The target was a chemoreceptor zinc-binding domain-containing protein from Aquificales.

Target sequence: MPLTRLKELLGEADMLISQHAIYISKLERAVKNREEFAHKTCHECNFGVKWDSIVVPIKDELPQEVKALVEEIEKIHCEFHEVGMQIDPKNPQPSDEEKLNRMKELSASLFQKLLALKRLVKQE

Starting minibinder sequence: QNRLAGLSRRDLRRLFHLLYRNMLRSAIASQGPNPAAAEIIEYLEEEIAAAPSDRDDDDELIEMMEDLDY

Here is the predicted structure of the unmutated complex.
């Protein structure tokens, strides 16, 4: 049943999104130390892998309010990774600090949207 | 690396919540107030308090960050 798997994902989504703090921290360190960093797309991180497995296949079956929020989450999550991929830690730039700050802002917005989705799905 | 083998799911969830809260606190301290971050910190502090660790020391747990996958 698609809603059962969605609810299970949402029950661990706060933990999965919190893992982006590790991503940011390791990317920040890589920039400071000029180390290689293995960037991930929004389809390769732990949250993205589960999201693609559980949410994407049922997205078009969701009520419009739920689907709209799902699409906002997808956009914000992929933008987080796209901004991160603009940082090349082996060639640090002055603009990297602004990009790291934007990643933190996107992560907070993503977390807020996930909490809103949890509330919306719980009401049904 | 075997430090992670002893972590319960509760401890792992707590570790991620602590790391994320600490990141948001640091961002507020350096860049100023952010209503989204403040809301999330409040949520996380409630989750952390509701799920006490089997371990004595959150700092020990945070040190395991280097071994974590994302």
């Amino acid at each position: 049943m698609p809603l059962t798997r969605l609810k299970e994902l949402l029950g661990e989504a706060d933990m999965l999104i919190s893992q982006h703090a590790i991503y940011i921290s390791k990317l920040e360190r890589a920039v400071k130390n000029r180390e290689e960093f293995a960037h991930k797309t929004c389809h390769e991180c732990n949250f993205g892998v589960k999201w693609d497995s559980i949410v994407v296949p049922i997205k078009d079956e969701l009520p419009q309010e739920v689907k709209a929020l799902v699409e906002e989450i997808e956009k914000i999550h992929c933008e987080f990774h796209e901004v991160g991929m603009q940082i090349d830690p082996k060639n640090p730039q002055p603009s990297d600090e602004e990009k790291l700050n934007r990643m933190k802002e996107l992560s907070a917005s993503l977390f807020q949207k996930l909490l809103a989705l949890k509330r919306l799905v719980k009401q049904e | 690396q075997n430090r992670l083998a002893g972590l319960s799911r509760r401890d792992l969830r707590r570790l991620f919540h602590l790391l994320y809260r600490n990141m948001l606190r640091s961002a507020i301290a350096s860049q100023g107030p952010n209503p989204a971050a403040a809301e999330i910190i409040e949520y996380l502090e409630e989750e952390i308090a509701a799920a006490p660790s089997d371990r004595d020391d959150d700092d020990e747990l945070i040190e395991m960050m280097e071994d974590l996958d994302y």

All structures and effects on binding described here were computed predictions, and none was measured.

Trial 1 made the mutation Y20W in the starting binder, the first baseline, and it sharply reduced predicted binding. Y20, on the binder's first helix, had rested against target residues S18, A21, S107 and F111, with hydrogen bonds to S107 and to the backbone of S107 and A108. The tryptophan variant could not be placed reliably on the target. Its larger ring lacks the tyrosine hydroxyl and may have fitted this space poorly. The baseline stayed as it was.

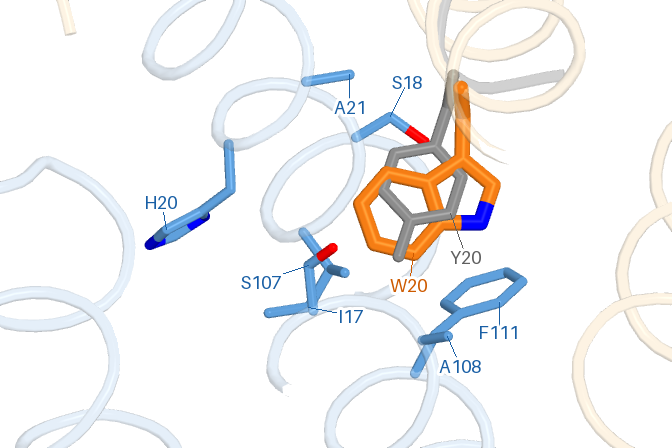
Y20W with target residues S18, A21, S107, A108 and F111, showing the old side chain in gray, the new one in orange and the target's residues in blue. Each close-up shows one of several predicted models, with close polar atoms joined by dashes; the discussion ignores those that don't recur across predictions.

In trial 2, the binder carrying Y43N showed a large loss of predicted affinity compared with the baseline. Y43, on the second helix, had lain across the target's D14, F111 and L115 and hydrogen bonded to D14. No dependable binding position emerged for the variant. Asparagine can form hydrogen bonds, but it was probably too short and polar to cover that partly hydrophobic surface. Y43 was kept.

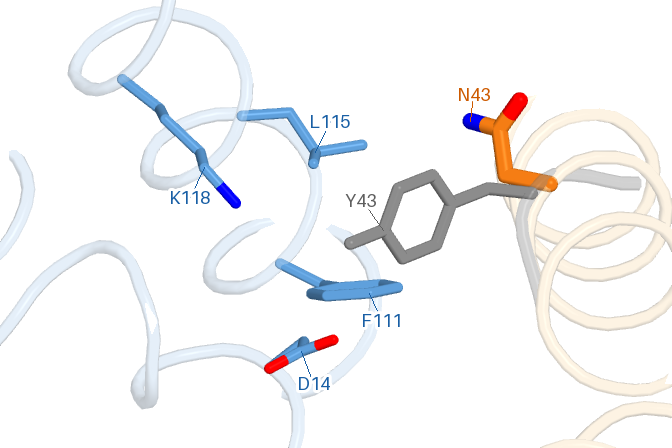
Y43N beside target residues D14, F111, L115 and K118.

Trial 3 tested I40M, and the predicted consequence was much weaker binding. I40, also on the second helix, had sat against the target's A108, F111 and Q112, whereas the methionine variant had no well-defined placement. A longer, more flexible side chain may have been a poor substitute for a compact, branched one. The mutation was dropped.

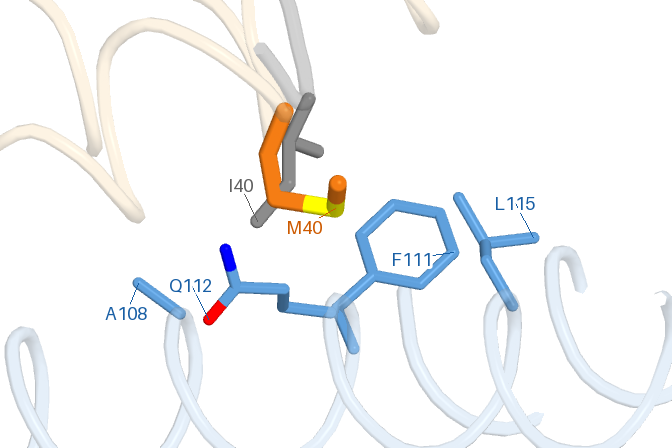
I40M among target residues A108, F111, Q112 and L115.

The L18I variant of trial 4 showed improved predicted binding. Position 18, on the binder's first helix, made no consistent contact with the target as either residue. Elsewhere, the binder's H17 lost its hydrogen bond to the target's D14, and the binder's M65 eased away from the target's I22 and S25. These changes did not explain the gain. L18I entered the baseline.

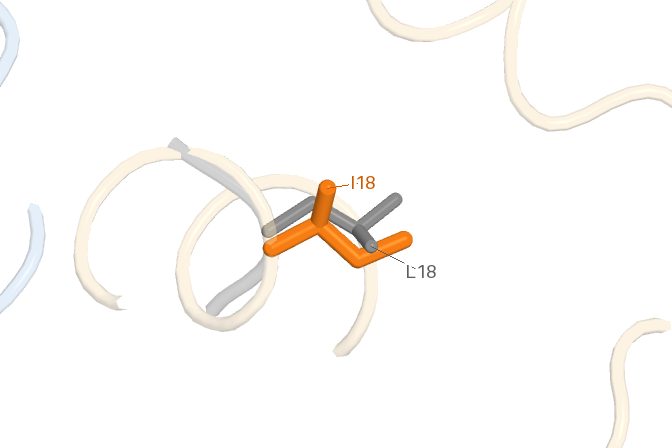
L18I, with no target residue near enough to be drawn.

Trial 5 introduced Y20L, which by the computed estimate weakened binding greatly. Leucine still touched the target's S18 and F111, but it gave up the contacts with A21 and S107 and all of the tyrosine's hydrogen bonds. The binder's Y43 also lost its hydrogen bond to the target's D14, although H17 regained one. Hydrophobic contact alone appeared insufficient at position 20, and the baseline kept its tyrosine.

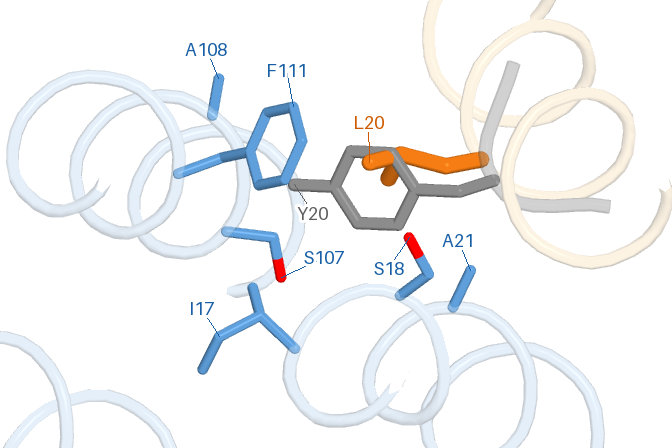
Y20L with target residues S18, A21, S107 and F111.

In trial 6, F16M gave what was predicted to be a worse binder. F16, on the first helix, had covered the target's M15, Q19 and I22. Methionine reached all of these and S18 as well, while the binder's L19 lost contact with the target's I22. Touching more residues did not help, perhaps because a flat, rigid ring matched this surface better than a flexible chain. F16 stayed.

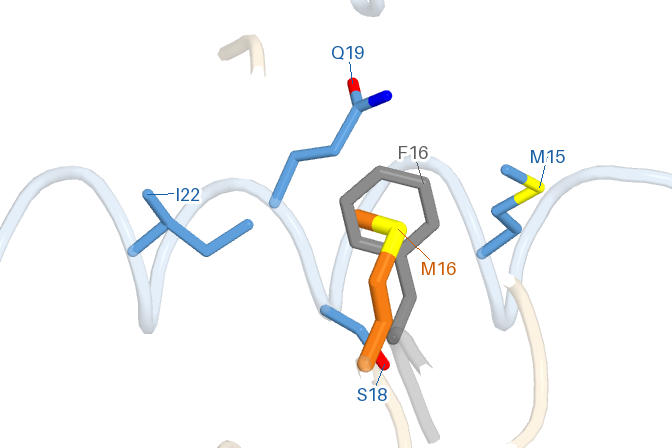
F16M next to target residues M15, S18, Q19 and I22.

Trial 7 combined E39S on the second helix with M65D on the third, and in this binder the pair strongly reduced predicted binding. Serine lost the hydrogen bond that E39 had made to the target's Q112. Aspartate replaced a glancing methionine contact with a salt bridge to the target's R29 and a backbone hydrogen bond to its K26, but the binder's L68 lost its own bond to K26. The new polar contacts apparently did not offset the losses, though neither mutation could be blamed alone. Both were discarded.

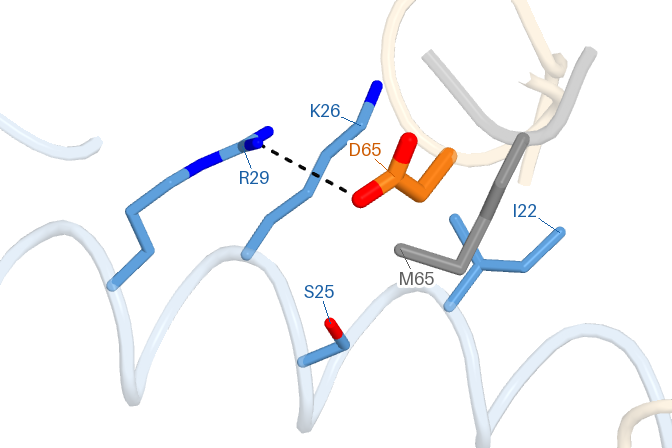
M65D with target residues I22, S25, K26 and R29.

In trial 8, the binder carrying E66K and L68E showed a gain in predicted affinity over the baseline. Position 66, on the third helix, lost a salt bridge to the target's R29 and a backbone hydrogen bond to its K26. Position 68, in the following loop, kept its backbone bond to K26 but left the target's I22. Meanwhile the binder's F16, H17 and L19 gained contacts with the target's S18, D14 and A21, respectively. The local losses did not explain the result, though better seating of the first helix might have. Both mutations were carried forward.

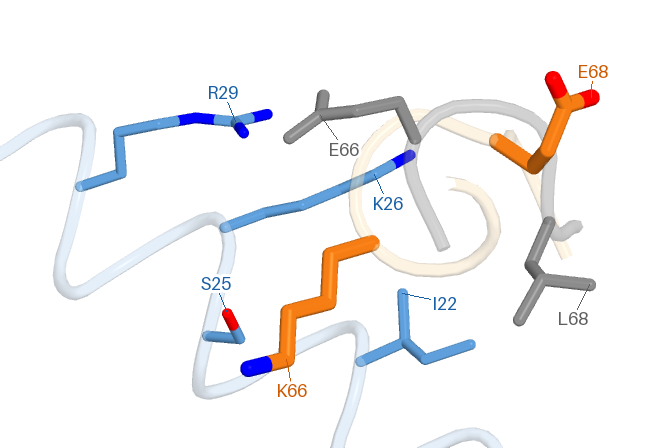
E66K and L68E near target residues I22, S25, K26 and R29.

Trial 9 paired L24N with E68F, and the computed result was far weaker binding. Position 24, on the first helix, only grazed the target before and after. F68 kept the backbone bond to the target's K26 and added contacts with its Q19 and I22, but the binder's Q31 lost a hydrogen bond to the target's N101. Asparagine favors helices less than leucine does and may have unsettled the first helix, although the two effects were not separated. Neither mutation was kept.

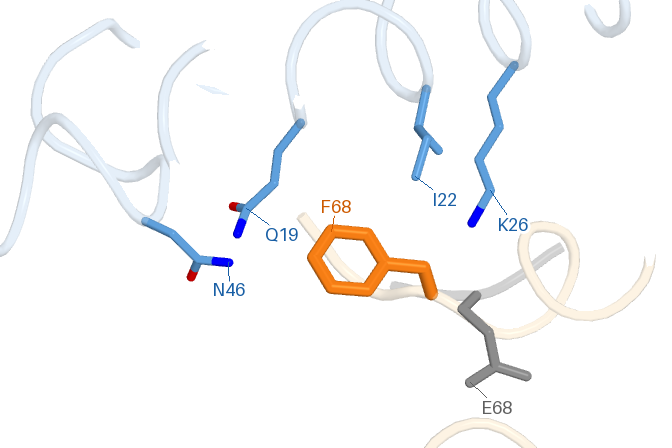
E68F with target residues Q19, I22, K26 and N46.

The variant of trial 10, with I40K and L44M, showed greatly reduced predicted binding. Both original residues had met the target's F111 from the second helix, and I40 had also touched its Q112. The variant yielded no trustworthy complex. Placing a long, charged lysine against an aromatic surface was a plausible cause, but L44M could also have contributed. The baseline was unchanged.

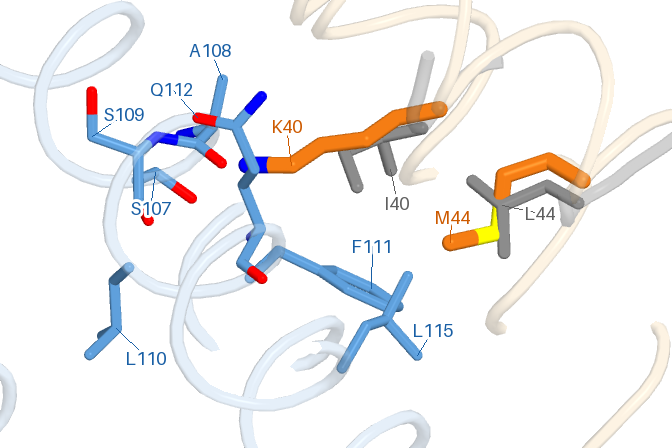
I40K and L44M laid onto the earlier design's pose, with target residues A108, F111, Q112 and L115.

Trial 11 made A27L, and the prediction was that it strengthened binding. The small alanine on the first helix had only brushed the target's K104. Leucine reached the target's N101, K104 and E105, and probably filled unused space along the nonpolar stems of the charged side chains. The binder's Q31 lost its hydrogen bond to the target's N101, while its D69 gained a salt bridge to the target's K26. A27L joined the baseline.

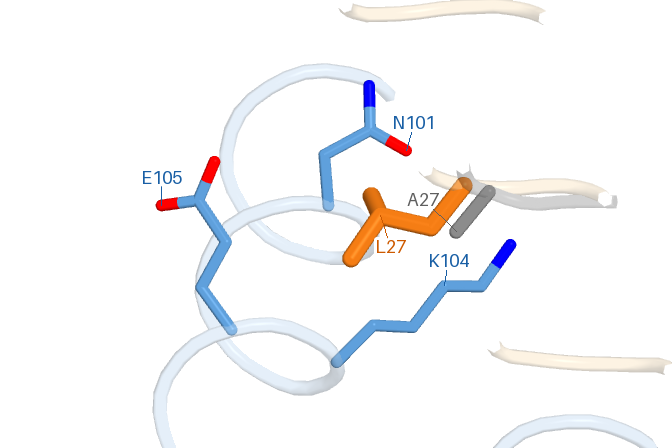
A27L beside target residues N101, K104 and E105.

In trial 12, K66T with E68K made for a worse binder in the prediction. T66 touched the target's S25 and hydrogen bonded to its R29, where K66 had made a backbone bond. K68 lost the backbone bond to the target's K26 and held no lasting contact. A positive charge near K26 may have been unfavorable for the loop, but E68K was not tested alone. Both mutations were set aside.

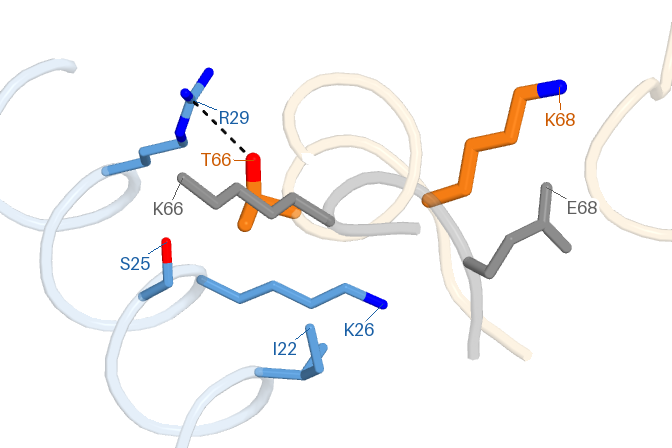
K66T and E68K with target residues I22, S25, K26 and R29.

Trial 13 introduced R13Y and I40F, which together cut predicted binding severely. On the first helix, tyrosine touched the target's M15 as arginine had. F40 kept contact with the target's F111 but exchanged Q112 for A108, and the binder's L44 and E39 lost packing against F111 and Q112, respectively. The bulky ring may have displaced its neighbors on the second helix, though a cost from R13Y could not be excluded. The baseline held.

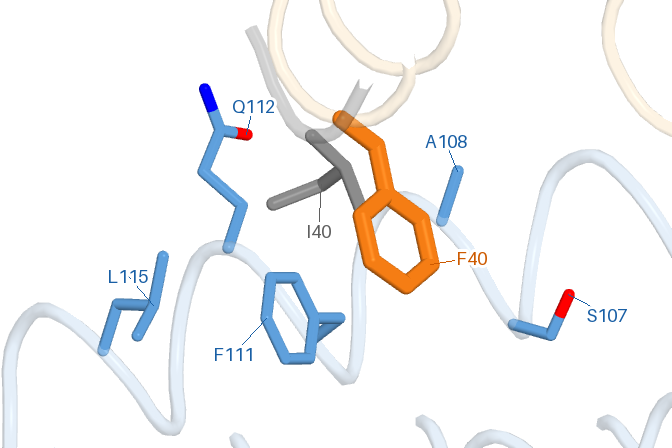
I40F among target residues A108, F111, Q112 and L115.

In trial 14, the binder carrying I40V gained predicted affinity relative to the baseline. Valine kept the isoleucine's contacts with the target's F111 and Q112. Nearby, the binder's E39 gained a salt bridge to the target's R119, and its Y43 gained a hydrogen bond to the target's K118 and packing against D14. Some first-helix contacts were lost, including the bond from Y20 to the backbone of the target's A108. Valine is branched like isoleucine but one carbon smaller, which may have let the second helix settle closer. I40V was adopted.

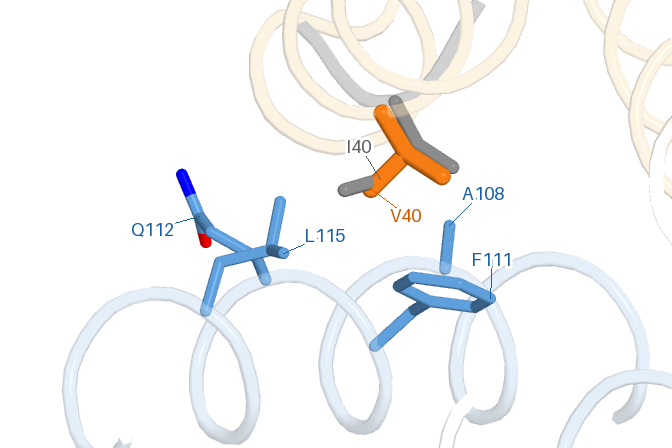
I40V with target residues A108, F111, Q112 and L115.

Trial 15 tested Y20D, with the predicted consequence that binding was roughly preserved. Aspartate lost the tyrosine's contacts with the target's I17, S107 and F111, but it stayed against S18 and A21 and hydrogen bonded to S18. The binder's R13 also gained a salt bridge to the target's D14. These polar contacts may have made up for the missing ring in a way leucine could not, although leucine had been tested on an earlier baseline. Y20 was retained.

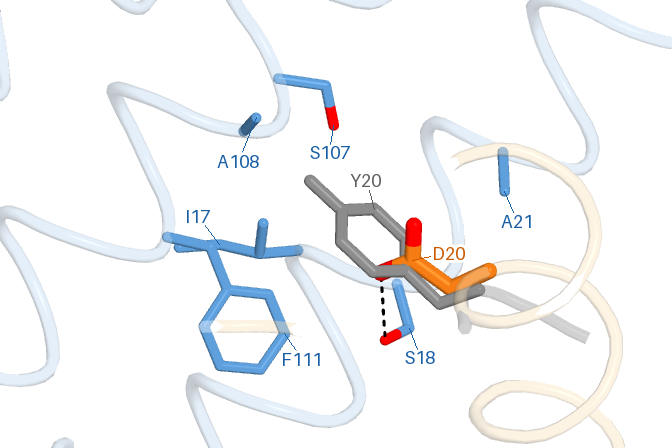
Y20D beside target residues I17, S18, A21, S107 and F111.

The S26D variant of trial 16 showed essentially unchanged predicted binding. Neither residue at this first-helix position engaged the target consistently, which probably explained why the added charge mattered little. The binder's R13 picked up a hydrogen bond to the backbone of the target's G11. The mutation was not carried forward.

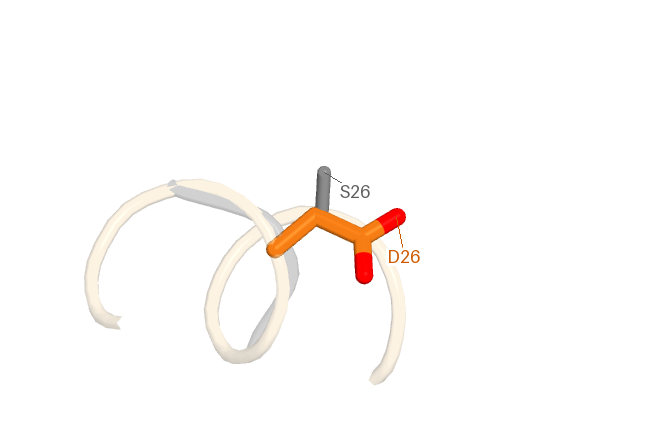
S26D, with no target residue within drawing distance.

Trial 17 made R9L, which by the computed estimate left binding about the same. R9, on the first helix, had formed a salt bridge with the target's E12, whereas leucine leaned on the target's M15. Exchanging a charge pair for a hydrophobic contact seemed to be an even trade. R9 remained in the baseline.

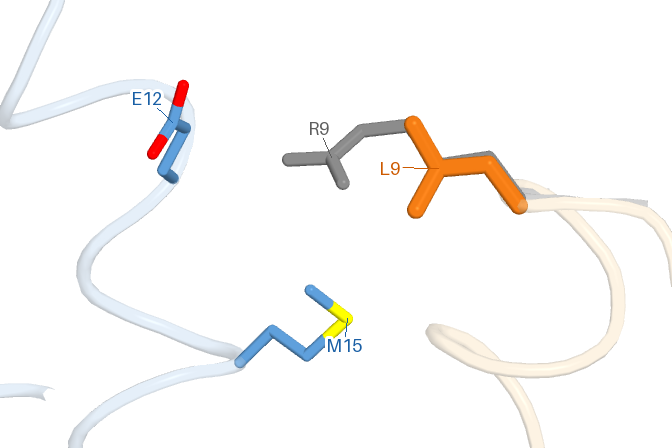
R9L with target residues E12 and M15.

In trial 18, Y20G with E68L was predicted to give a worse binder. Glycine removed the ring and its hydrogen bonds to the target's S107, leaving only faint contact with the target's S18 and A21. L68 kept the backbone bond to the target's K26. The missing side chain and glycine's low helix preference were plausible causes, but E68L also reversed part of the pair adopted in trial 8. Neither mutation was retained.

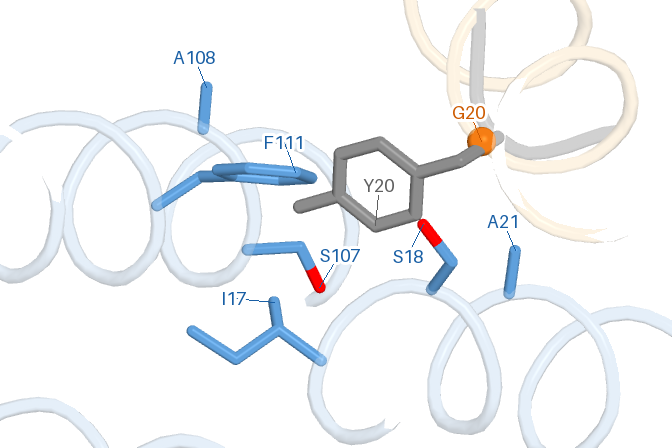
Y20G near target residues I17, S18, A21, S107 and F111.

Trial 19 introduced F16T, which reduced predicted binding in this binder. F16 had spanned the target's M15, S18, Q19 and I22, and threonine reached only S18. The binder's L24 also lost contact with the target's A108. Together with F16M, this suggested that the patch suited a broad aromatic side chain. The baseline kept F16.

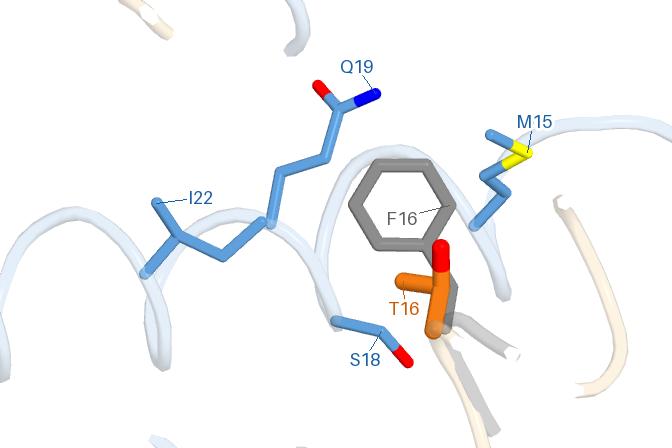
F16T with target residues M15, S18, Q19 and I22.

The best design overall was the baseline set in trial 14, which carried L18I, A27L, I40V, E66K and L68E. It was predicted to bind far better than the starting binder, and its interface was modelled with confidence.

Final sequence: QNRLAGLSRRDLRRLFHILYRNMLRSLIASQGPNPAAAEVIEYLEEEIAAAPSDRDDDDELIEMMKDEDY

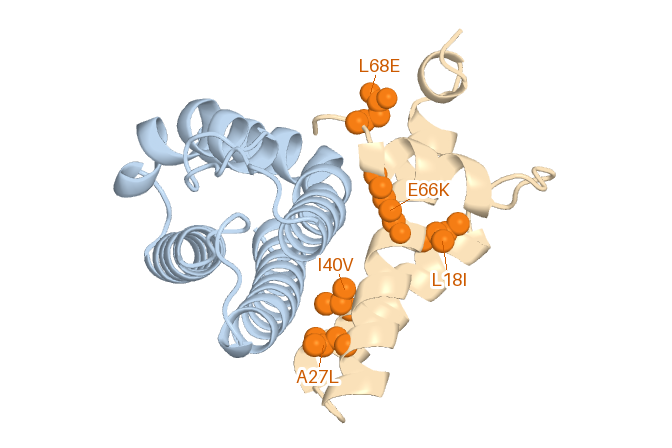
The whole final complex, with the target in pale blue, the binder in pale orange and the side chains that differ from the start as orange spheres.

Overall, the predictions favored a binder whose first two helices covered the target's helical surface around I22 and F111, with polar contacts alongside. On the first helix they favored phenylalanine at position 16 over methionine or threonine, and leucine over alanine at 27, facing the target's K104 and E105. Position 20 appeared to want a well-fitting side chain able to hydrogen bond to the target's S107 or S18. Tyrosine served and aspartate did about as well, while tryptophan, leucine and a pair containing glycine fared worse. Isoleucine was preferred at 18 for reasons the contacts did not reveal, and positions 9 and 26 tolerated the mutations tried.

On the second helix, the predictions favored a small, branched hydrophobic residue at 40, against the target's F111 and Q112, with valine ahead of isoleucine. They also favored tyrosine at 43, reaching the target's D14, F111, L115 and K118. The binder's E39, bonded to the target's Q112 and R119, and its L44, against F111, looked worth keeping, although each was changed only in a pair. Near the binder's C terminus, K66 with E68 was the preferred combination, making backbone hydrogen bonds to the target's R29 and K26. The changes that the predictions argued most clearly against were removing the ring at 16 or 43, putting an oversized or purely hydrophobic residue at 20, and placing a longer or bulkier side chain at 40.